Reading a nanobody interface on a Nocardioides rhodanese domain

A glutamate juts from a helix of the target, a rhodanese domain-containing protein from Nocardioides, and meets three side chains of the starting nanobody. Around it lie charged residues, exposed loop backbone and small nonpolar patches. Every structure and binding outcome here is a computer prediction, not a measurement.

Target sequence: MSLEDRRDAAPARRVTADDVTDAVLCGSWVIDLRDRQRYAEAHVPGTVNVEWSADFATYVGWLVPWHDDIVLLSDSPDLLEPALRDLARIGIDGVGTHVLSPEPPPASYRRVEWADYLAADPAHRRVLVDVRDADEHERAHLPGAIHVPLHDVERIGPTLPSGELWVHCRSGRTAAVAASLFQRLGRAVVHIDDRWDRVADRAVPHGSRAA

Starting nanobody: EVQLVESGGGVVQPGGSLRLSCAASGFTIKRFPMYWYRQAAGIERELIAEITRSGSIYYVDSVKGRFTISRDNSENTMYLQMNSLRAEDTGLYYCARVHPLKGPSSIGNILDNLYWGQGTLVTVSS

The two are predicted to dock like this:
Amino acid sequence: MSLEDRRDAAPARRVTADDVTDAVLCGSWVIDLRDRQRYAEAHVPGTVNVEWSADFATYVGWLVPWHDDIVLLSDSPDLLEPALRDLARIGIDGVGTHVLSPEPPPASYRRVEWADYLAADPAHRRVLVDVRDADEHERAHLPGAIHVPLHDVERIGPTLPSGELWVHCRSGRTAAVAASLFQRLGRAVVHIDDRWDRVADRAVPHGSRAA
Amino acid sequence: EVQLVESGGGVVQPGGSLRLSCAASGFTIKRFPMYWYRQAAGIERELIAEITRSGSIYYVDSVKGRFTISRDNSENTMYLQMNSLRAEDTGLYYCARVHPLKGPSSIGNILDNLYWGQGTLVTVSS
Repeated sequence: MSLEDRRDAAPARRVTADDVTDAVLCGSWVIDLRDRQRYAEAHVPGTVNVEWSADFATYVGWLVPWHDDIVLLSDSPDLLEPALRDLARIGIDGVGTHVLSPEPPPASYRRVEWADYLAADPAHRRVLVDVRDADEHERAHLPGAIHVPLHDVERIGPTLPSGELWVHCRSGRTAAVAASLFQRLGRAVVHIDDRWDRVADRAVPHGSRAA
Repeated sequence: EVQLVESGGGVVQPGGSLRLSCAASGFTIKRFPMYWYRQAAGIERELIAEITRSGSIYYVDSVKGRFTISRDNSENTMYLQMNSLRAEDTGLYYCARVHPLKGPSSIGNILDNLYWGQGTLVTVSS
């Protein structure tokens, strides 16, 4: 095996559950690779959900400053190796890893569909948050939606009105990342895991023109 | 153990300046968004300034152009330079950081999910 083949994978550094807690408390990025449904049901407080996909390293590159420490969580070691390999390709190494025990971690948030949002009592304090790109929001958004692109969650999250943040995007995938980031900032969140096209007919047009 | 210690408060005339400090221990301030809040008598604490991990900055409209947040990572200290002080700036000033192991409140009140310092009193009076 050549040295170049070994350079494509970051060395794994197994860490304990206590090390994960310390990492969260010290401000390290602890990233849970599990699918967004399992994350919403039970997760370690202070972690960020980036479900394993072909886009994994793209999301991490957007979120994590260069040289910041990263710990990856999974319920299966099978996902850790490809995730480590993808991070190594963008120059991230020295990554910690931890396989979650079967006992569910204590944090959660609701994961819902657009139908649940539309049926919710409007008298309840809720804030609809759109984490799509500015162009998408400006083109069409639901009445009252506040635009918070994924890269602005830390800056804008603390300034949002009181109430539960109902977080949506185009497909639900980016909204899972955003929901975990808002919760890490101390906000109560609901993940709208549903397609924008289910509600696009209720949007207000903004700046669009007939071609 | 996470600790935040504010200092630099005092009595100042309208139009005056103060510089507040927030000395942090038990964590590295550049790894967290850091906040300044203030509390006037009988009012809930309000966010007035934030510096994010990346260095992006937020100010509430009432202090824009008058207050400057900054941090010195080598001293593990955050600052609030307050210029052109007004009577309505009187209050307790707190620095804060998210408490990542607390769950959020059911009503989404971020104030319940922060580590706080003890506060430093700023009094603006003629």

Numbering runs sequentially along each chain, not by an antibody scheme, and that glutamate is the target's E154. Residues belong to the binder unless marked as the target's. Each round mutates the parent, meaning the best design so far.

1. What does Y35→T + R53→H + S106→N do? The variant is predicted to bind far worse. In the parent, Y35 rests on target P158, while R53 in CDR2 forms a salt bridge with target E154, lies against target W29 and hydrogen-bonds to the backbone of target G27. Shorter side chains probably fall short of these partners, but no reliable complex emerges to confirm it.

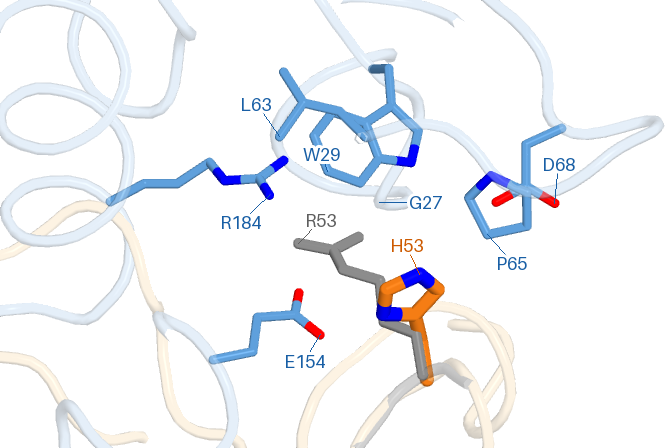
R53→H laid onto the parent's pose, with the old side chain gray, the new one orange and target residues, including G27, W29 and E154, blue. Here and below, any dashes link polar atoms that lie close in one sampled model; some don't hold up in repeat predictions, and the text doesn't count them.

2. How does R53→T + I110→P fare? The predicted effect is strongly negative, with no dependable binding mode. Threonine cannot keep the salt bridge, and proline may bend CDR3 where I110 meets target P158 and R187. Either could be responsible.

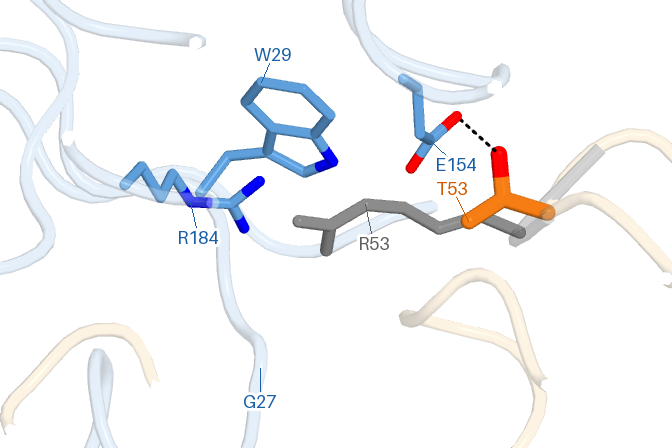
R53→T beside target G27, W29, E154 and R184.

3. What about R31→F alone? Predicted binding is far worse, and the nanobody's placement becomes uncertain. R31 in CDR1 touches target G27, hydrogen-bonds to target S28 and pairs with target D69. Phenylalanine offers bulk without charge or a side-chain hydrogen-bond donor, which suggests that the polar contacts matter.

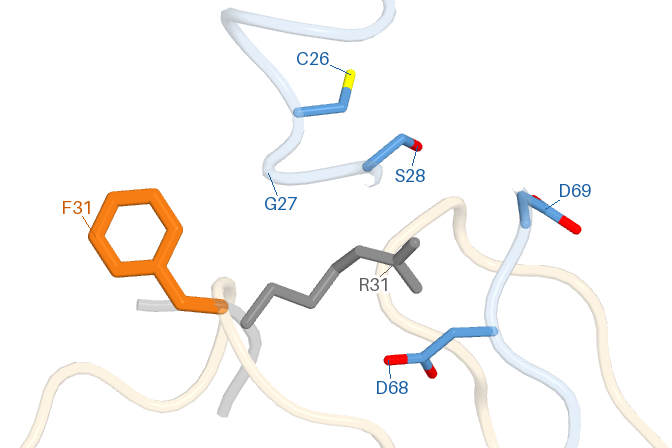
R31→F near target G27, S28 and D69.

4. Where does R31→L + R53→Y + R97→I lead? It has a large negative predicted effect and yields no trustworthy structure. R97 only grazes target L25, so losing the arginines that pair with target D69 and E154 is the likelier cause.

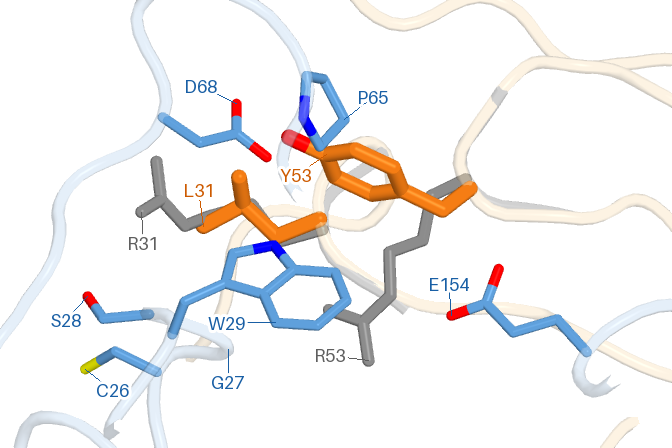
R53→Y and R31→L on the parent's pose, with target G27, S28, W29 and E154.

5. What follows from R31→F + E50→K + I107→T? This design is predicted to bind much worse and cannot be placed reliably. E50 sits at the edge of target E154, R155 and P158, and I107 brushes target G163 and E164. Since R31→F is damaging alone, their contributions stay hidden.

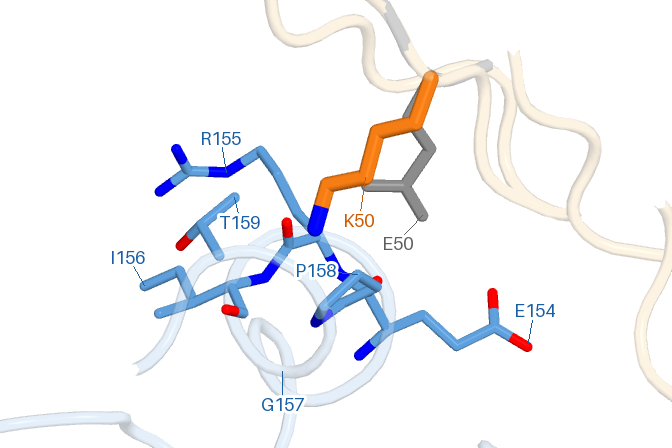
E50→K on the parent's pose, near target E154, R155 and P158.

6. How is F32→Y + V98→I + L101→K received? The predicted effect is sharply negative. The parent's F32 lies on target C26 and G27, V98 on target L185, and L101 on target L25. Extra bulk or charge may suit these nonpolar contacts poorly, though the new arrangement is unresolved.

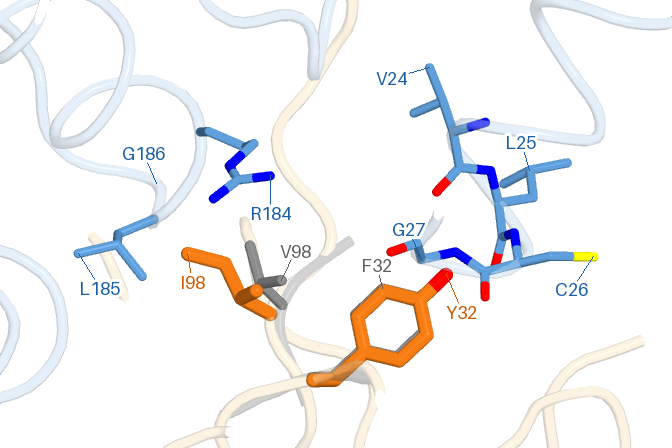
F32→Y and V98→I on the parent's pose, with target C26, G27 and L185.

7. What happens with T52→R + R53→N? Binding is predicted to be far worse, without a credible complex. T52 normally fits against target E154 and R155. Moving the arginine one position earlier apparently fails to replace R53, and may bring it close to the like charge of target R155.

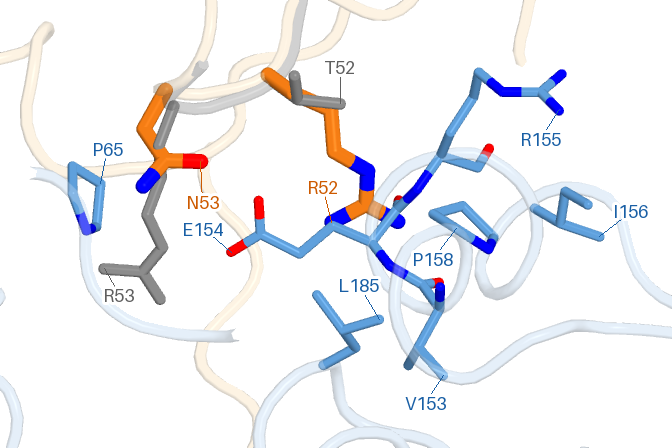
T52→R and R53→N on the parent's pose, near target E154 and R155.

8. Does Y58→F + S105→Q change anything? Yes, the predicted effect is heavily negative. Y58 leans on target T159, and S105 hardly reaches target A188. One loses a hydroxyl and the other grows, but these contacts do not explain so large a drop, and the variant's geometry is uncertain.

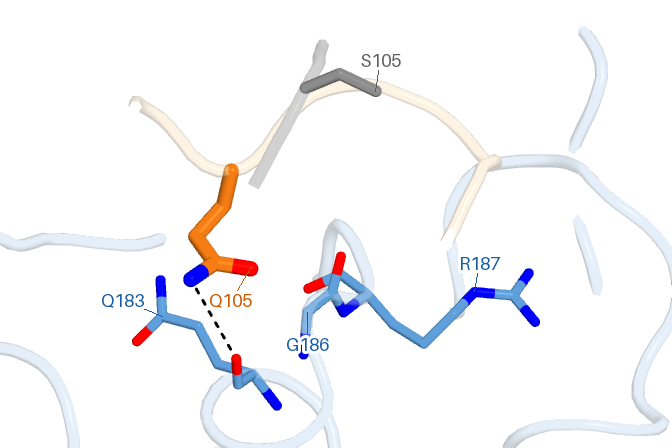
S105→Q near target Q183, G186 and R187.

9. What does R31→S do by itself? The nanobody is predicted to bind far worse and has no settled position. Serine is polar, but short and neutral. Together with round 3, this points to a need for reach and positive charge opposite target D69.

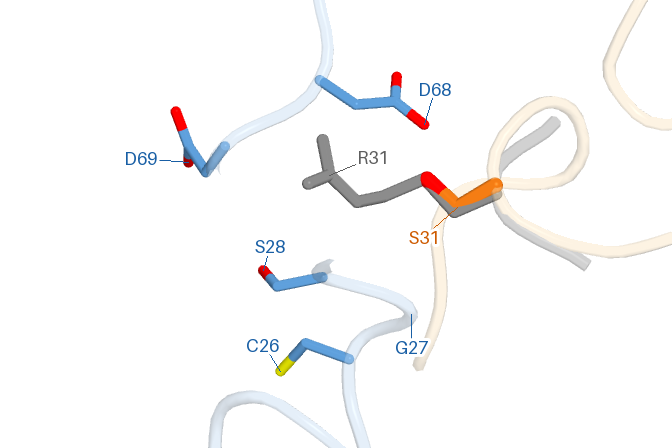
R31→S beside target G27, S28 and D69.

10. How does R53→M + N113→T compare with the parent? Its predicted binding is much worse, with no reliable pose. Methionine retains much of arginine's length but cannot form a salt bridge with target E154. The CDR3 mutation may also cost N113's hydrogen bond to the backbone of target G186.

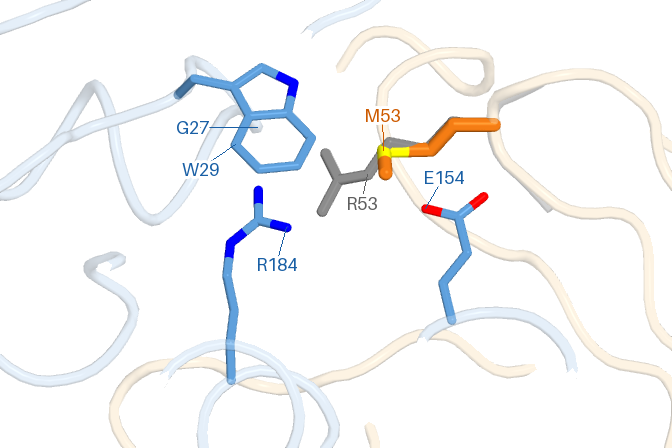
R53→M among target G27, W29, E154 and R184.

11. And R53→M + S105→I? The predicted effect is again strongly negative, and the complex is unresolved. N113 is intact here and S105 has little contact to lose, so suspicion falls on the shared R53→M, although it is not tested alone.

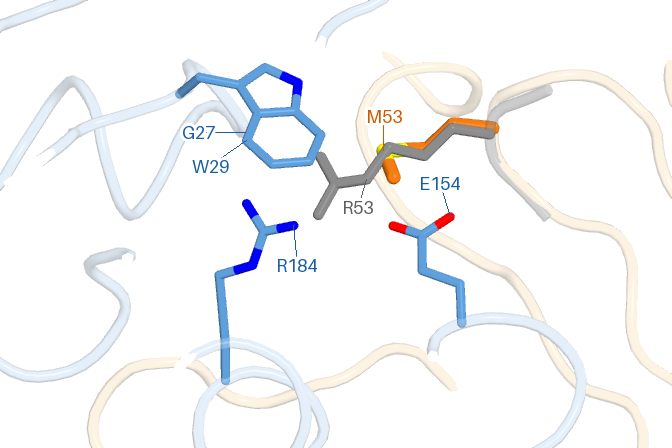
R53→M on the parent's pose, with target G27, W29, E154 and R184.

12. What comes of S54→R? The variant is predicted to bind better and becomes the parent. S54 in CDR2 has no lasting contact, whereas arginine hydrogen-bonds to the backbone of target W62 and L63 and rests on target P65. Its length plausibly extends the interface to surface that serine cannot reach.

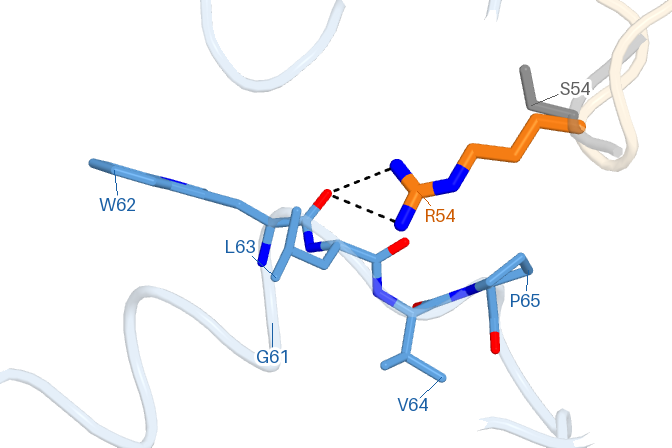
S54→R beside target W62, L63 and P65.

13. How does R31→S + S56→V + N109→Y turn out? It is predicted to bind far worse, with no convincing placement. S56 merely skims target R155, and N109 has no steady partner. Losing R31's link to target D69 could account for the result, as in round 9.

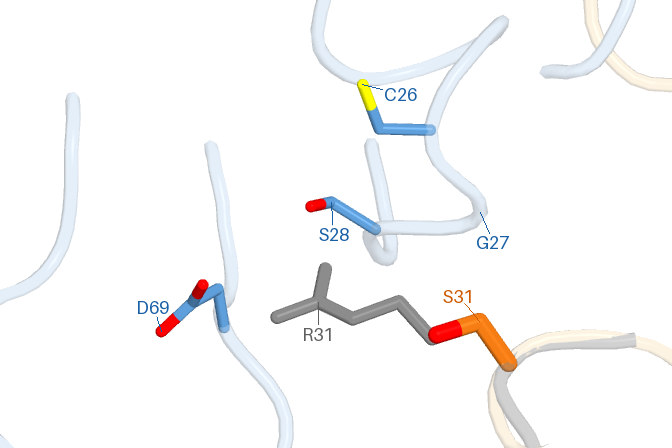
R31→S on the parent's pose, near target G27, S28 and D69.

14. What is the effect of F32→H + R54→I + R97→I? The prediction is strongly negative, leaving the new contacts unknown. Histidine makes the ring against target C26 and G27 more polar, and isoleucine lacks R54's side-chain hydrogen-bond donors. Neither can be separated from the loss of R97 near target L25.

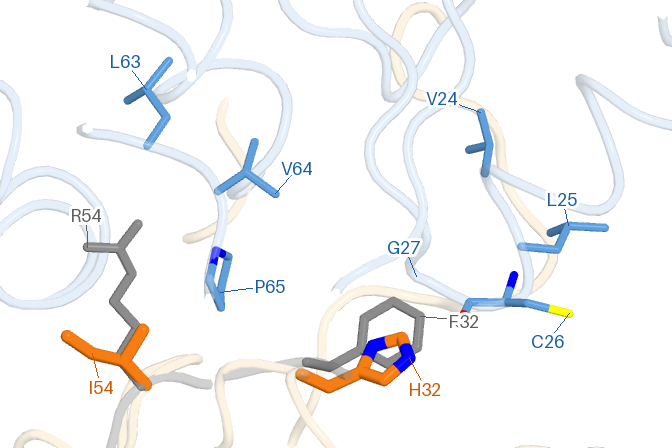
R54→I and F32→H on the parent's pose, with target C26, G27, L63 and P65.

15. Where does K30→R + R54→G + G103→L lead? The predicted effect is large and positive, and all three mutations carry forward. Two formerly idle positions engage: R30 forms a salt bridge with target D68, and L103 in CDR3 settles against target P45 and A107. Neighbouring P104 also gains contact with target G186 and R187. These additions seem to outweigh the loss of R54's contacts and of N113's hydrogen bond to target G186. G54 only brushes target E154, and no single mutation can claim the gain.

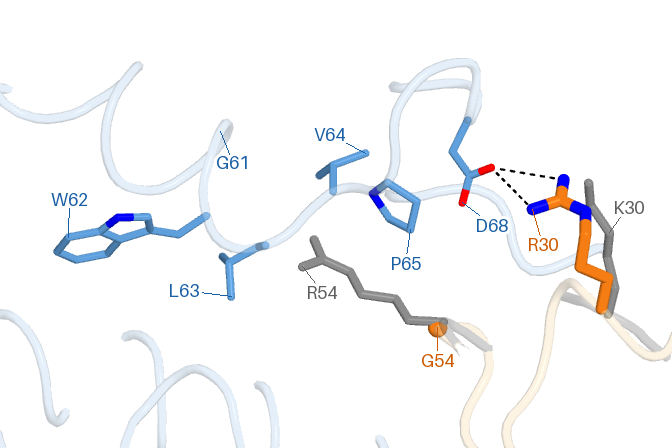
R54→G and K30→R near target W62, L63, P65 and D68.

16. What does L103→V + I107→L do? This variant is predicted to bind better and takes over as parent. Valine keeps leucine's contacts with target P45 and A107. Binder position 107 loses a backbone hydrogen bond that the parent makes with target G163, while N113 regains its bond to target G186. That exchange does not clearly explain the improvement.

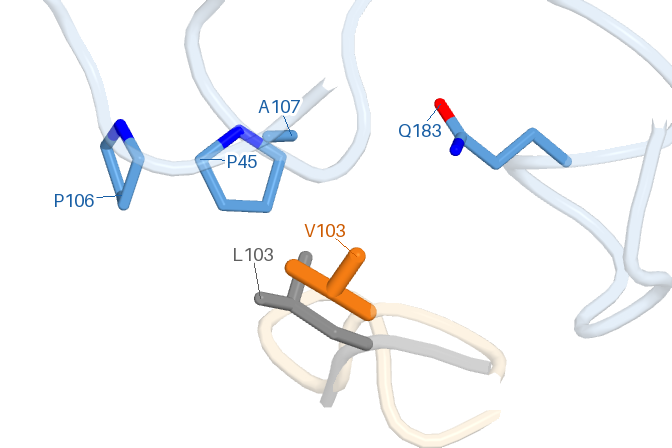
L103→V beside target P45, P106, A107 and Q183.

17. How does T52→R + R97→Y fare? Predicted binding is far worse, so the parent stays. R52 hydrogen-bonds to the backbone of target R155 but gives up threonine's contact with target E154, and Y97 finds no steady partner. Elsewhere, R31 loses its salt bridge to target D69, P33 leaves target E154, and framework L47 leaves target P158. The interface appears to shift, and new contacts, including a salt bridge from R53 to target D68, do not seem to compensate.

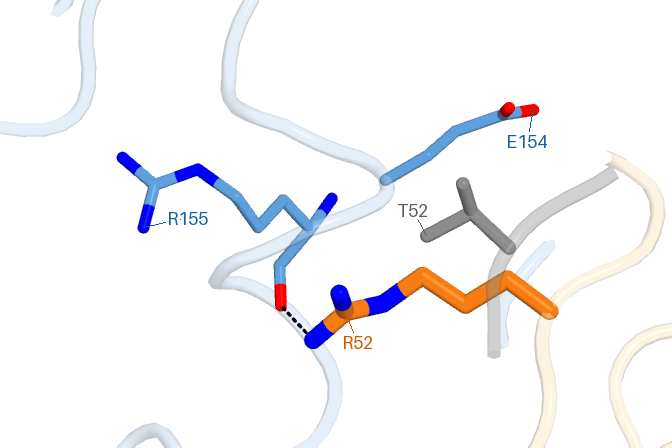
T52→R beside target E154 and R155.

18. What happens with E50→S + V103→L? The predicted effect is about neutral, and the parent is kept. Serine trades E50's packing against target R155 for a hydrogen bond to that residue's backbone. Leucine touches target P45 and A107 as valine does, while N113's bond to target G186 disappears. Small gains and losses may cancel.

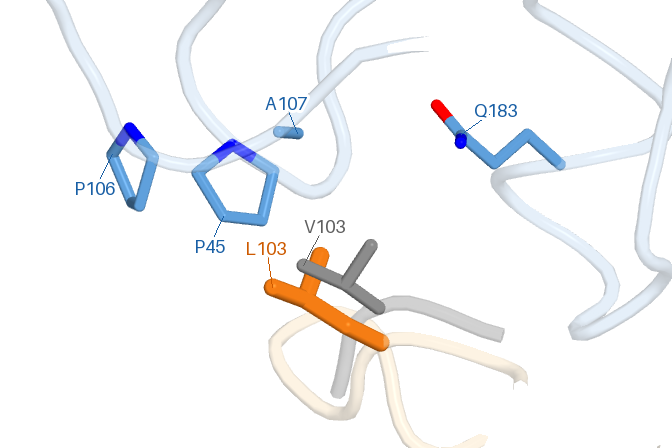
V103→L beside target P45, P106, A107 and Q183.

The best design is that of round 16. It differs from the start by K30→R + S54→G + G103→V + I107→L, has a confidently modelled interface and is predicted to bind far better.

Final nanobody: EVQLVESGGGVVQPGGSLRLSCAASGFTIRRFPMYWYRQAAGIERELIAEITRGGSIYYVDSVKGRFTISRDNSENTMYLQMNSLRAEDTGLYYCARVHPLKVPSSLGNILDNLYWGQGTLVTVSS

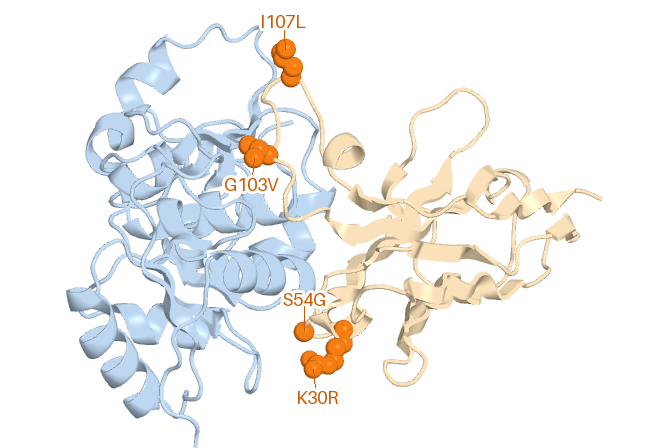
The final complex, with the target pale blue, the binder pale orange and side chains that differ from the start as orange spheres.

What does this target want from a binder? The predictions favor arginines facing its acidic residues: R31 at target D69, R53 at target E154 and R30 at target D68. The case for R31 rests on single mutations, while the other two are inferred from combinations. In CDR3, they favor valine or leucine at 103 against target P45 and A107. Position 54 can be arginine or, alongside the changes at 30 and 103, glycine.

The favored designs also retain F32, P100 and L101 along target V24 to G27, V98 on target L185, and Y35, L47, Y58 and I110 around target P158 and T159. The predictions argue against neutral replacements at 31 or 53 and, less certainly, against arginine at 52 or added polarity at the nonpolar contacts.